Q: The target is a YdaS family helix-turn-helix protein, or possibly one domain of it: MTLDDFLNSKSPKMSHAAFAELIDASQATVSRYLNGDRFPPPETIRKIVSATKGKVTADDLLVGFERAKKAKASESAA

The starting antibody Fv, numbered sequentially along its heavy (H:) and light (L:) chains, is: VH: QVQLVQSGAEVKETGESLNISCKVSGNSSTNFWVSWVRQMPGNGLEWMGRIHLGNGDTNYRPSFQGHVTISADKSTSTAYLQWRSLKASDTAMYYCARAKGGDSDSELLSRILRIWGQGTMVTVSS VL: EIVMTQSPLTLPVTPGAPASISCRSSQSLLDSNDFDYLDWYLQKPGQSPQLLIYLASIQASGVPDRFSGSGSGTDFTLKISRVEAEDVGVYYCMQSYSGIDFGQGTRLEIK

Predicted complex (target, then binder):
């Protein structure tokens, strides 16, 4: 599942700040990953996979990043 | 940087009272928990209870309820472990440990003992 | 209270070899959000305990990568991929699903 799907799967929804703590990152950094502003480096990908028990894979992160970049590119073309 | 500094070693006799302290420095707020953990000589770790520094809420292990009192002074960011009447079986090392307080996720992360004090050795002779 | 059972209680290891410590709980530590409330602590000789792993598998900040945690529900494992001399001490699992309970500890020794 994507990282956004993982956070939304929790009841209540897991905040960016709470997830940031699980991967030893800032809340702003997690928001940048989800918005397509930054792709996580390899060591952070390992932490994300571990913190989600493999439910969010490296491929899921690539899909989410490409999706978010496409959304921003569409807005710019307008 | 968060640090926990405990009061010094104590040598006491049975029946005496005792108050040991754990001062938390470097925390940006009082939204955090302090746990007390006992380690009897040659034995493992035993959680005694905790206090939320900001609001004073306490949780005790049932076996310690009524035997010790956990309190805090919010203005000095200090937690206390208190005995009214010490027993020889109270001889142990006592650690404090800090866990984050939370908001919507408080139960998930609020019981993780991230930062520990140096310990306070309490010796009670009969 | 949840009974936490560790095995082995003493673990002699040759330097550089892997090590594995088991922890079992008397009831499930898994919540409705699929988080396991199981932490691992190390107490080195003469030192305070230190957090190694939390929520079964998340490595605490500053902990070497050779430490990893796995398992879910009632069965959990701490692994050290290559034991170093500085890893000597007593390892405790701890549940925080309902109250807080420690395991009895596993003493890791260099042989």
């Amino acid at each position: 599942m994507t990282l956004d799907d993982f956070l939304n799967s929790k009841s209540p929804k897991m905040s960016h700040a709470a997830f940031a703590e699980l991967i030893d990152a800032s809340q702003a950094t997690v928001s940048r990953y989800l918005n397509g502003d930054r792709f996580p480096p390899p060591e952070t990908i390992r932490k994300i996979v571990s913190a989600t028990k493999g439910k969010v894979t490296a491929d899921d992160l690539l899909v989410g990043f490409e999706r978010a970049k496409k959304a921003k590119a569409s807005e710019s073309a307008a | 940087q968060v640090q926990l500094v405990q009061s010094g070693a104590e040598v006491k006799e049975t029946g005496e009272s005792l108050n040991i302290s754990c001062k938390v420095s470097g925390n940006s707020s009082t939204n955090f928990w302090v746990s007390w953990v006992r380690q009897m000589p040659g034995n493992g770790l035993e959680w005694m209870g905790r206090i939320h520094l900001g609001n004073g809420d306490t949780n005790y292990r049932p076996s310690f309820q009524g035997h010790v009192t956990i309190s805090a002074d919010k203005s000095t960011s200090t937690a206390y472990l208190q005995w009214r009447s010490l027993k020889a079986s109270d001889t142990a090392m006592y650690y404090c440990a800090r866990a984050k307080g939370g908001d919507s996720d408080s139960e998930l992360l609020s019981r993780i003992l991230r930062i520990w004090g140096q310990g306070t050795m309490v010796t009670v002779s009969s | 209270e949840i009974v936490m059972t560790q095995s082995p209680l003493t673990l002699p290891v040759t330097p550089g070899a892997p090590a594995s410590i088991s922890c079992r709980s008397s009831q499930s530590l898994l919540d409705s959000n699929d988080f396991d409330y199981l932490d691992w602590y190390l107490q080195k000789p003469g030192q305070s305990p230190q957090l190694l792993i939390y929520l079964a598998s998340i490595q605490a900040s500053g902990v070497p990568d050779r430490f990893s945690g796995s398992g879910s529900g009632t069965d959990f494992t701490l692994k050290i991929s290559r034991v170093e001399a500085e890893d000597v001490g007593v390892y405790y699992c701890m549940q925080s699903y309902s109250g807080i309970d420690f395991g009895q500890g596993t003493r890791l020794e260099i042989k």

A: Every structure and every change in binding described here is a prediction, not a measurement.

Q: What happens with H:D105G and H:R114D in CDR-H3, L:Y37F in CDR-L1 and L:S57Y in CDR-L2?

A: Predicted binding is about the same, so the parent sequence stays. The pose changes: H:Gly105 lacks the aspartate's hydrogen bond to target Ser15, and L:Tyr57 leaves target Ser50 to bond with the Pro40 backbone and rest against Pro41 and Pro42.

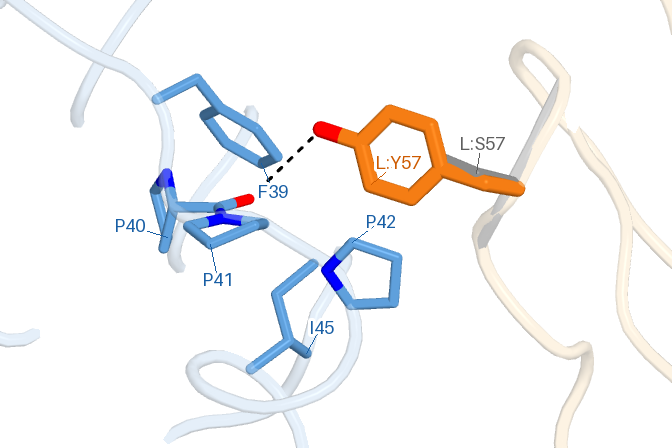
L:S57Y near target Pro40, Pro41 and Pro42, with the old binder overlaid on the new pose, the old side chain gray, the new orange and the target blue. Throughout, dashed lines are the polar contacts of just the one model drawn; the text goes by what most predictions agree on, which may be fewer bonds.

Q: And L:N33K, in CDR-L1?

A: This mutant is far less likely to bind, by the model. L:Asn33 lies against target Lys10 and hydrogen-bonds with it and the Ser11 backbone. Lysine yields no reliable pose, perhaps because it is too long for this loop contact.

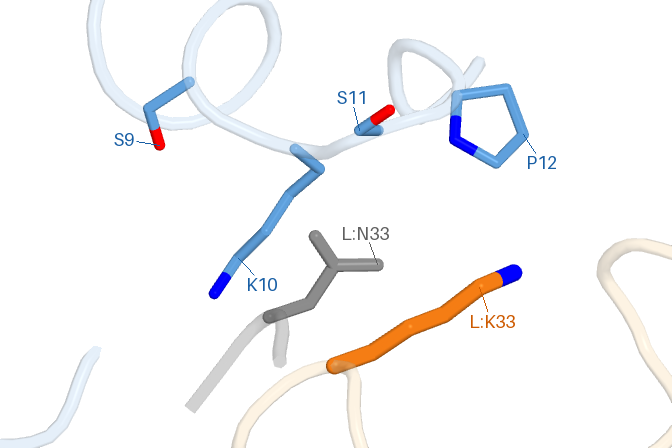
L:N33K beside target Lys10 and Ser11.

Q: What about L:S57Q alone?

A: It is computed to be strongly unfavorable. The serine's hydrogen bonds to target Ser50 give way to no dependable pose, leaving the cause unclear.

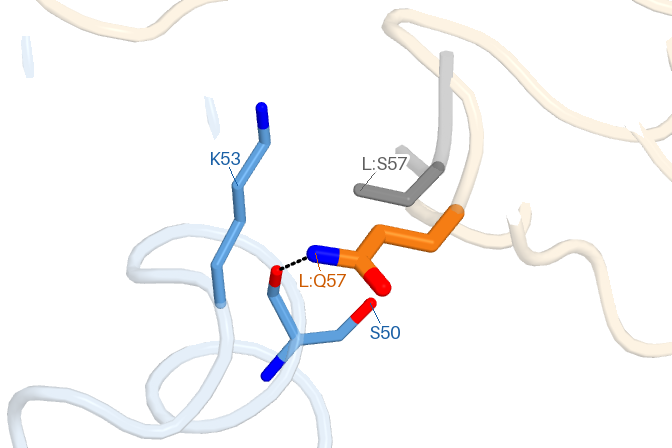
L:S57Q with target Ser50 and Lys53.

Q: Suppose L:S57Q comes with H:D57A in CDR-H2, and H:D103A and H:I112G in CDR-H3?

A: That mutant is predicted to bind better and becomes the parent sequence. L:Gln57 keeps the Ser50 bonds and also leans on target Lys53. H:Lys100 gains a bond to the target's Glu21 backbone and H:Leu109 reaches Leu22, while H:Asp105 releases Ser15. Since L:S57Q alone fares badly, the accompanying mutations matter, though they hardly contact the target.

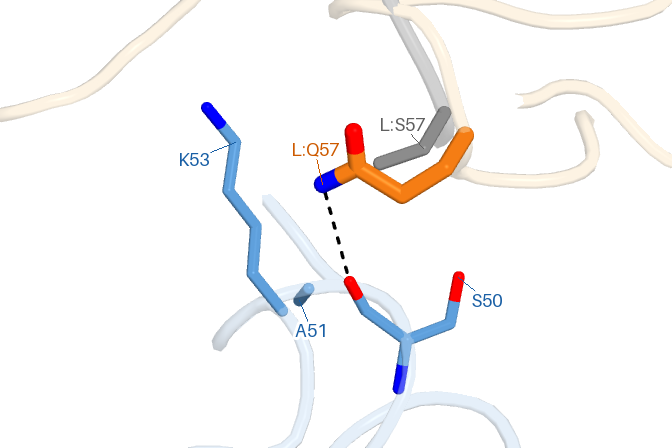
L:S57Q with target Ser50, Ala51 and Lys53.

Q: How do H:A103N and H:S106W in CDR-H3 fare with L:D34I in CDR-L1 and L:L55F in CDR-L2?

A: Predicted binding is much worse. L:Asp34 loses its salt bridge to target Lys55, and the pose shifts, with L:Ile34 on target Phe65, L:Phe55 on Leu62 and H:Trp106 around Val63. These new hydrophobic contacts apparently cannot replace the original site.

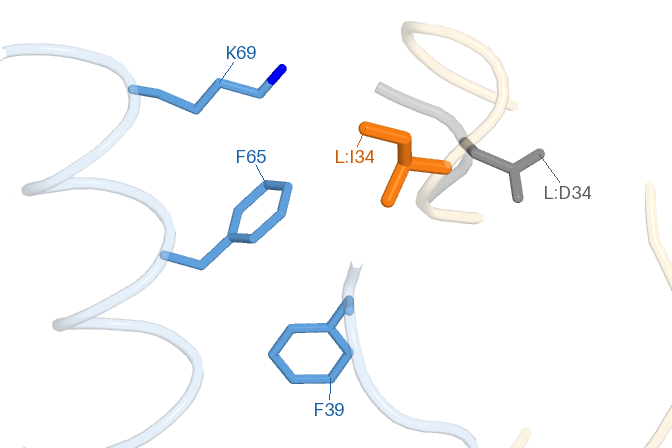
L:D34I near target Phe39, Phe65 and Lys69, with the old binder overlaid on the new pose.

Q: What does L:N33L do?

A: The model makes binding far less likely and finds no trustworthy pose. Leucine is close to asparagine in size but lacks its amide, suggesting that the target's Lys10 and Ser11 loop needs a polar partner.

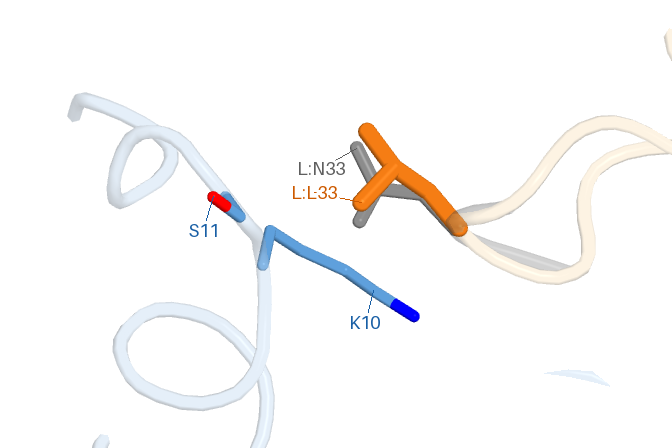
L:N33L overlaid on the parent sequence's pose, beside target Lys10 and Ser11.

Q: Take H:A103L and H:S104E in CDR-H3, L:F35N in CDR-L1 and the framework mutation L:Y54R.

A: Together they are computed to be very unfavorable. L:Phe35 nestles against target Lys10, Met14 and Leu22, which asparagine abandons. L:Arg54 trades the tyrosine's bond to the Leu22 backbone for bonds to Glu21. H:Lys100 and H:Arg114 also form salt bridges with Glu21, but charge pairing seems a poor substitute for the lost packing.

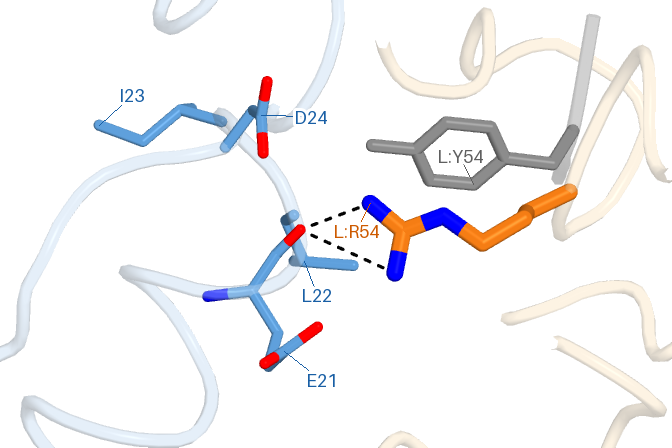
L:Y54R with target Glu21, Leu22, Ile23 and Asp24.

Q: And H:L109A in CDR-H3, with L:Q59F, L:A60P and L:S61K in CDR-L2?

A: This mutant is predicted to bind much worse. H:Leu109 covers target Glu21 and Leu22, whereas the alanine ends up at Asp59, and L:Phe59 meets target Pro42, Ile45 and Arg46. Trimming the leucine may remove an anchor, though the other mutations could also contribute.

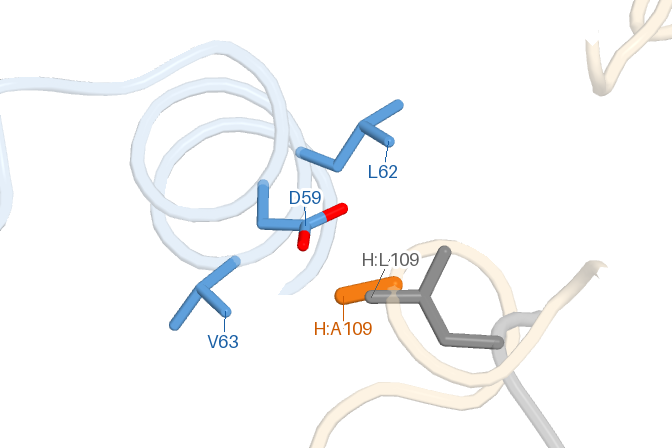
H:L109A near target Asp59, Leu62 and Val63, with the old binder overlaid on the new pose.

Q: What about H:A103S and H:L108M, both in CDR-H3?

A: Binding is less likely, by the model. H:Ser103 only grazes target Glu21, as alanine does, but H:Met108 loses the leucine's contact with Leu22, and H:Lys100 and H:Leu109 each lose a Glu21 contact. The branched leucine may fit better than flexible methionine.

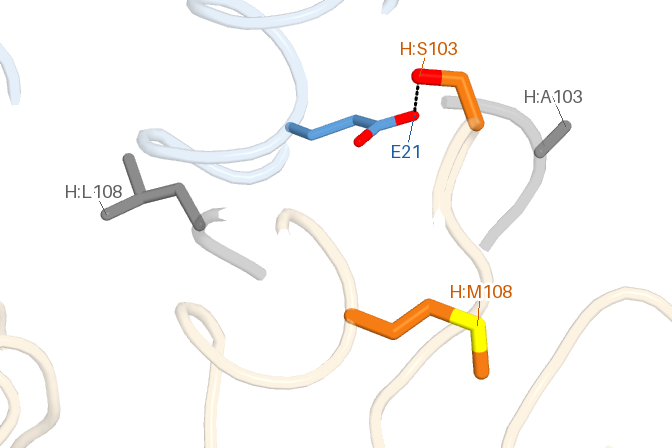
H:L108M and H:A103S near target Glu21, with the old binder overlaid on the new pose.

Q: How does H:A103L do with H:L109I, L:Y54L and L:S61G?

A: The combination is computed to be unfavorable. H:Leu103 gains contact with target Glu21, but H:Ile109 retains only Leu22. L:Leu54, without a hydroxyl, loses the bond to the Leu22 backbone and all steady contact.

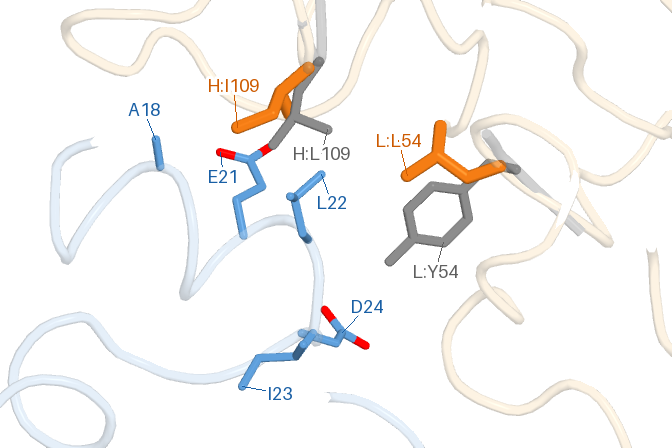
H:L109I and L:Y54L with target Ala18, Glu21, Leu22 and Asp24.

Q: What of L:N33Q?

A: Predicted binding is far worse. Glutamine keeps the hydrogen bonds to target Lys10 and Ser11 but no longer fits against Lys10, and L:Gln57, H:Lys100 and H:Leu109 all lose contacts. One extra methylene may be enough to displace the wider interface.

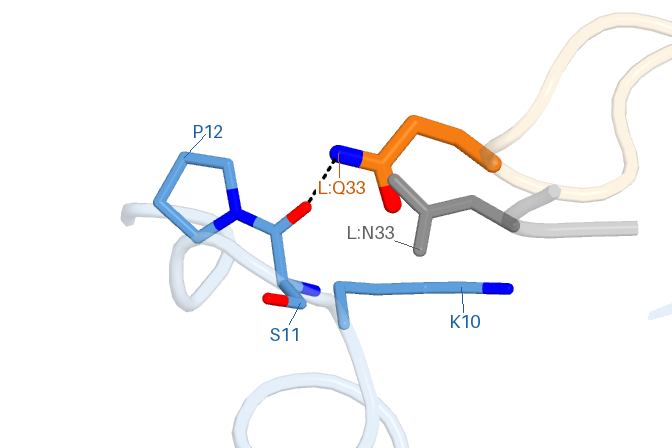
L:N33Q beside target Lys10, Ser11 and Pro12.

Q: And L:F35M with L:I58N in CDR-L2?

A: The pair is predicted to bind worse. L:Met35 only brushes the pocket the ring occupies, and L:Asn58 replaces hydrophobic contact with target Ala51 by a backbone hydrogen bond. An added salt bridge from L:Asp34 to target Lys53 does not appear to compensate.

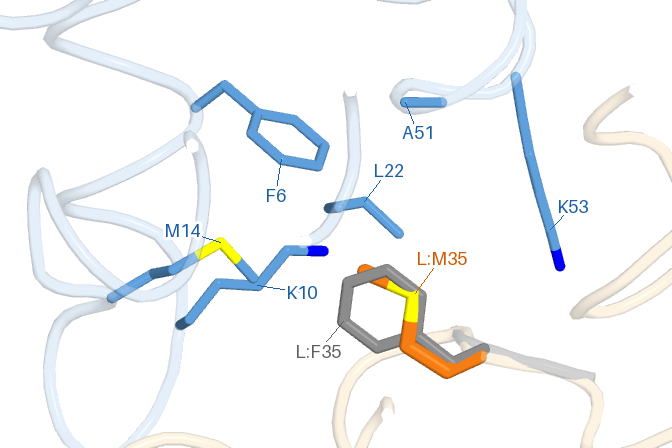
L:F35M among target Phe6, Lys10, Met14, Leu22 and Lys53.

Q: What happens with H:K100E and H:L108F in CDR-H3, plus L:Y54F and L:S61R?

A: This mutant is much less likely to bind, by the model. Reversing the charge of H:Lys100 removes its bonds to target Glu21 and Asp24, plausibly through repulsion. H:Phe108 leaves Leu22, while L:Phe54 touches it but cannot hydrogen-bond. New salt bridges, L:Arg61 to Asp24 and H:Arg111 to Glu21, do not make up the difference.

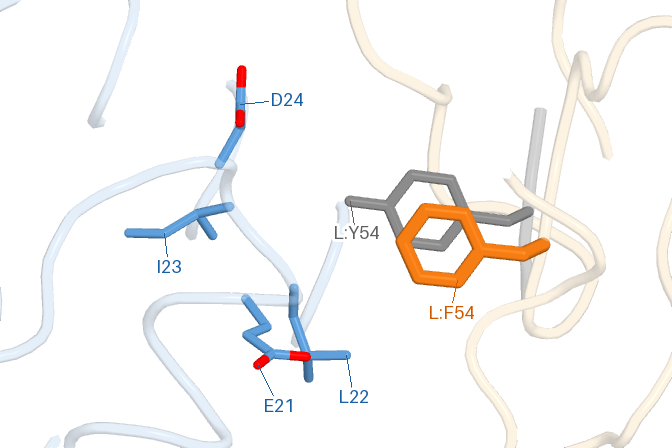
L:Y54F with target Glu21, Leu22, Ile23 and Asp24.

Q: How about H:G102S in CDR-H3 with L:N33H?

A: The two are computed to be strongly unfavorable, with no reliable pose. H:Gly102 has no steady target contact, while L:Asn33 holds target Lys10 and Ser11. Its other replacements make histidine the likelier cause, although the glycine could matter for loop shape.

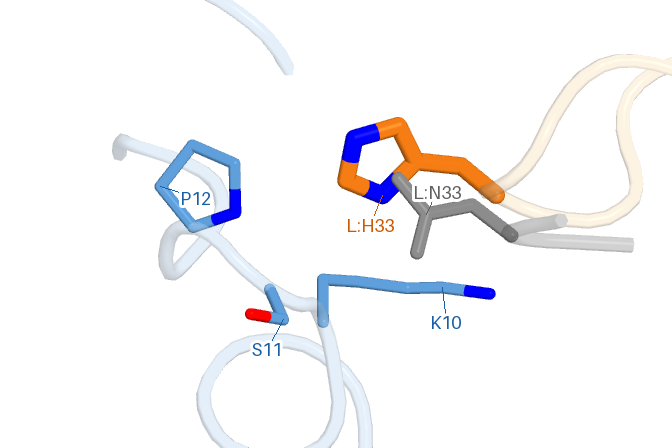
L:N33H beside target Lys10, Ser11 and Pro12.

Q: What do H:A99S in CDR-H3 and L:I58M do?

A: They are predicted to improve binding, and this mutant becomes the parent sequence. L:Met58 spans target Ser50 and Ala51, where isoleucine covers only Ala51, so a longer nonpolar side chain may suit this helix. Position H:99 makes no steady contact either way, and its share is unknown. The gain comes even though H:Lys100 loses its bonds to Glu21 and Asp24, and H:Leu109 leaves Glu21.

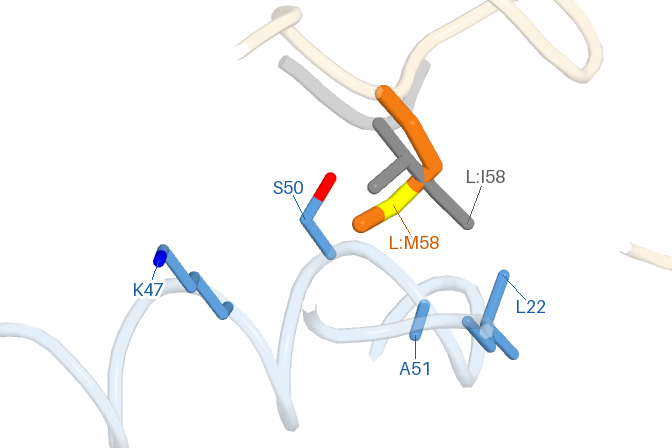
L:I58M with target Leu22, Lys47, Ser50 and Ala51.

Q: And H:E107D, in CDR-H3?

A: Binding is more likely, by the model, so it joins the parent sequence. The glutamate has no steady contact, and the aspartate sits near the like charge of target Glu21, which cannot explain a gain. The benefit may be indirect: H:Lys100 regains its Asp24 salt bridge, and both it and H:Leu109 settle against Glu21.

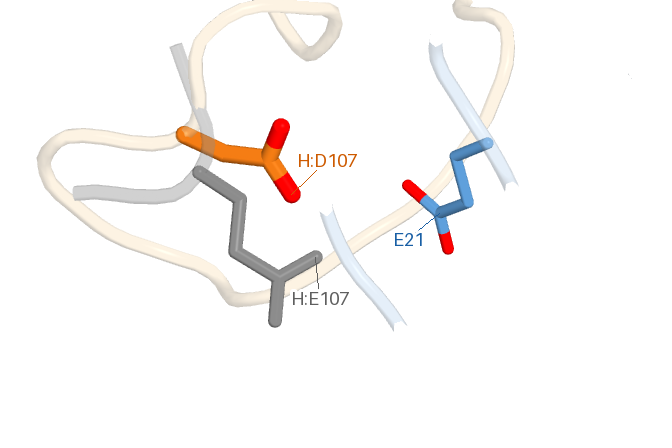
H:E107D near target Glu21.

Q: What about H:L109K with L:L30D in CDR-L1, L:L55R and L:S61A?

A: Predicted binding is much worse. H:Lys109 gives up the leucine's contacts with target Glu21 and Leu22, and H:Lys100 loses its salt bridge. L:Arg55 and L:Tyr54 come to rest on Leu22, but a charge in place of the hydrophobic H:Leu109 may cost more than they add.

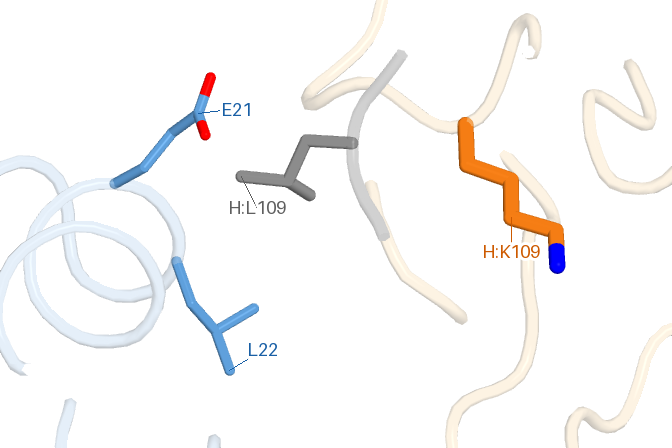
H:L109K with target Glu21 and Leu22.

Q: Which design comes out best?

A: The one carrying H:D57A, H:A99S, H:D103A, H:E107D, H:I112G, L:S57Q and L:I58M, which is predicted to bind far better than the start, with a confidently modelled interface: VH: QVQLVQSGAEVKETGESLNISCKVSGNSSTNFWVSWVRQMPGNGLEWMGRIHLGNGATNYRPSFQGHVTISADKSTSTAYLQWRSLKASDTAMYYCARSKGGASDSDLLSRGLRIWGQGTMVTVSS VL: EIVMTQSPLTLPVTPGAPASISCRSSQSLLDSNDFDYLDWYLQKPGQSPQLLIYLAQMQASGVPDRFSGSGSGTDFTLKISRVEAEDVGVYYCMQSYSGIDFGQGTRLEIK

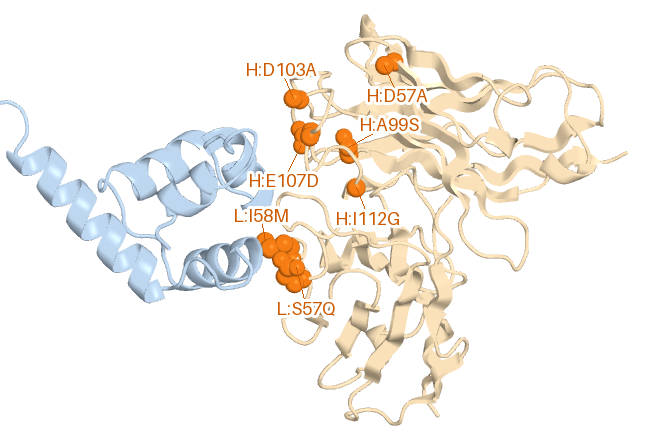
The final complex, with the target pale blue, the binder pale orange and side chains that differ from the start as orange spheres.

Q: What does this target want from a binder?

A: The predictions favor asparagine at L:33, against the target's Lys10 and Ser11 loop; it is the clearest requirement, as even glutamine fares badly. They also favor hydrophobic cover for target Leu22 from L:Phe35, H:Leu108 and H:Leu109, with L:Tyr54 bonding to its backbone, though that evidence comes from combined mutations. L:Gln57, alongside its companion mutations, and nonpolar L:Met58 hold target Ser50 and Ala51.

Around these, L:Asp34 and L:Asp36 pair with target Lys55 and Lys53, H:Lys100 and H:Arg114 pair with target Asp24, and aspartate is preferred to glutamate at H:107. The predictions argue against replacing L:Asn33, shrinking or charging the hydrophobic contacts, or trading close packing for extra salt bridges.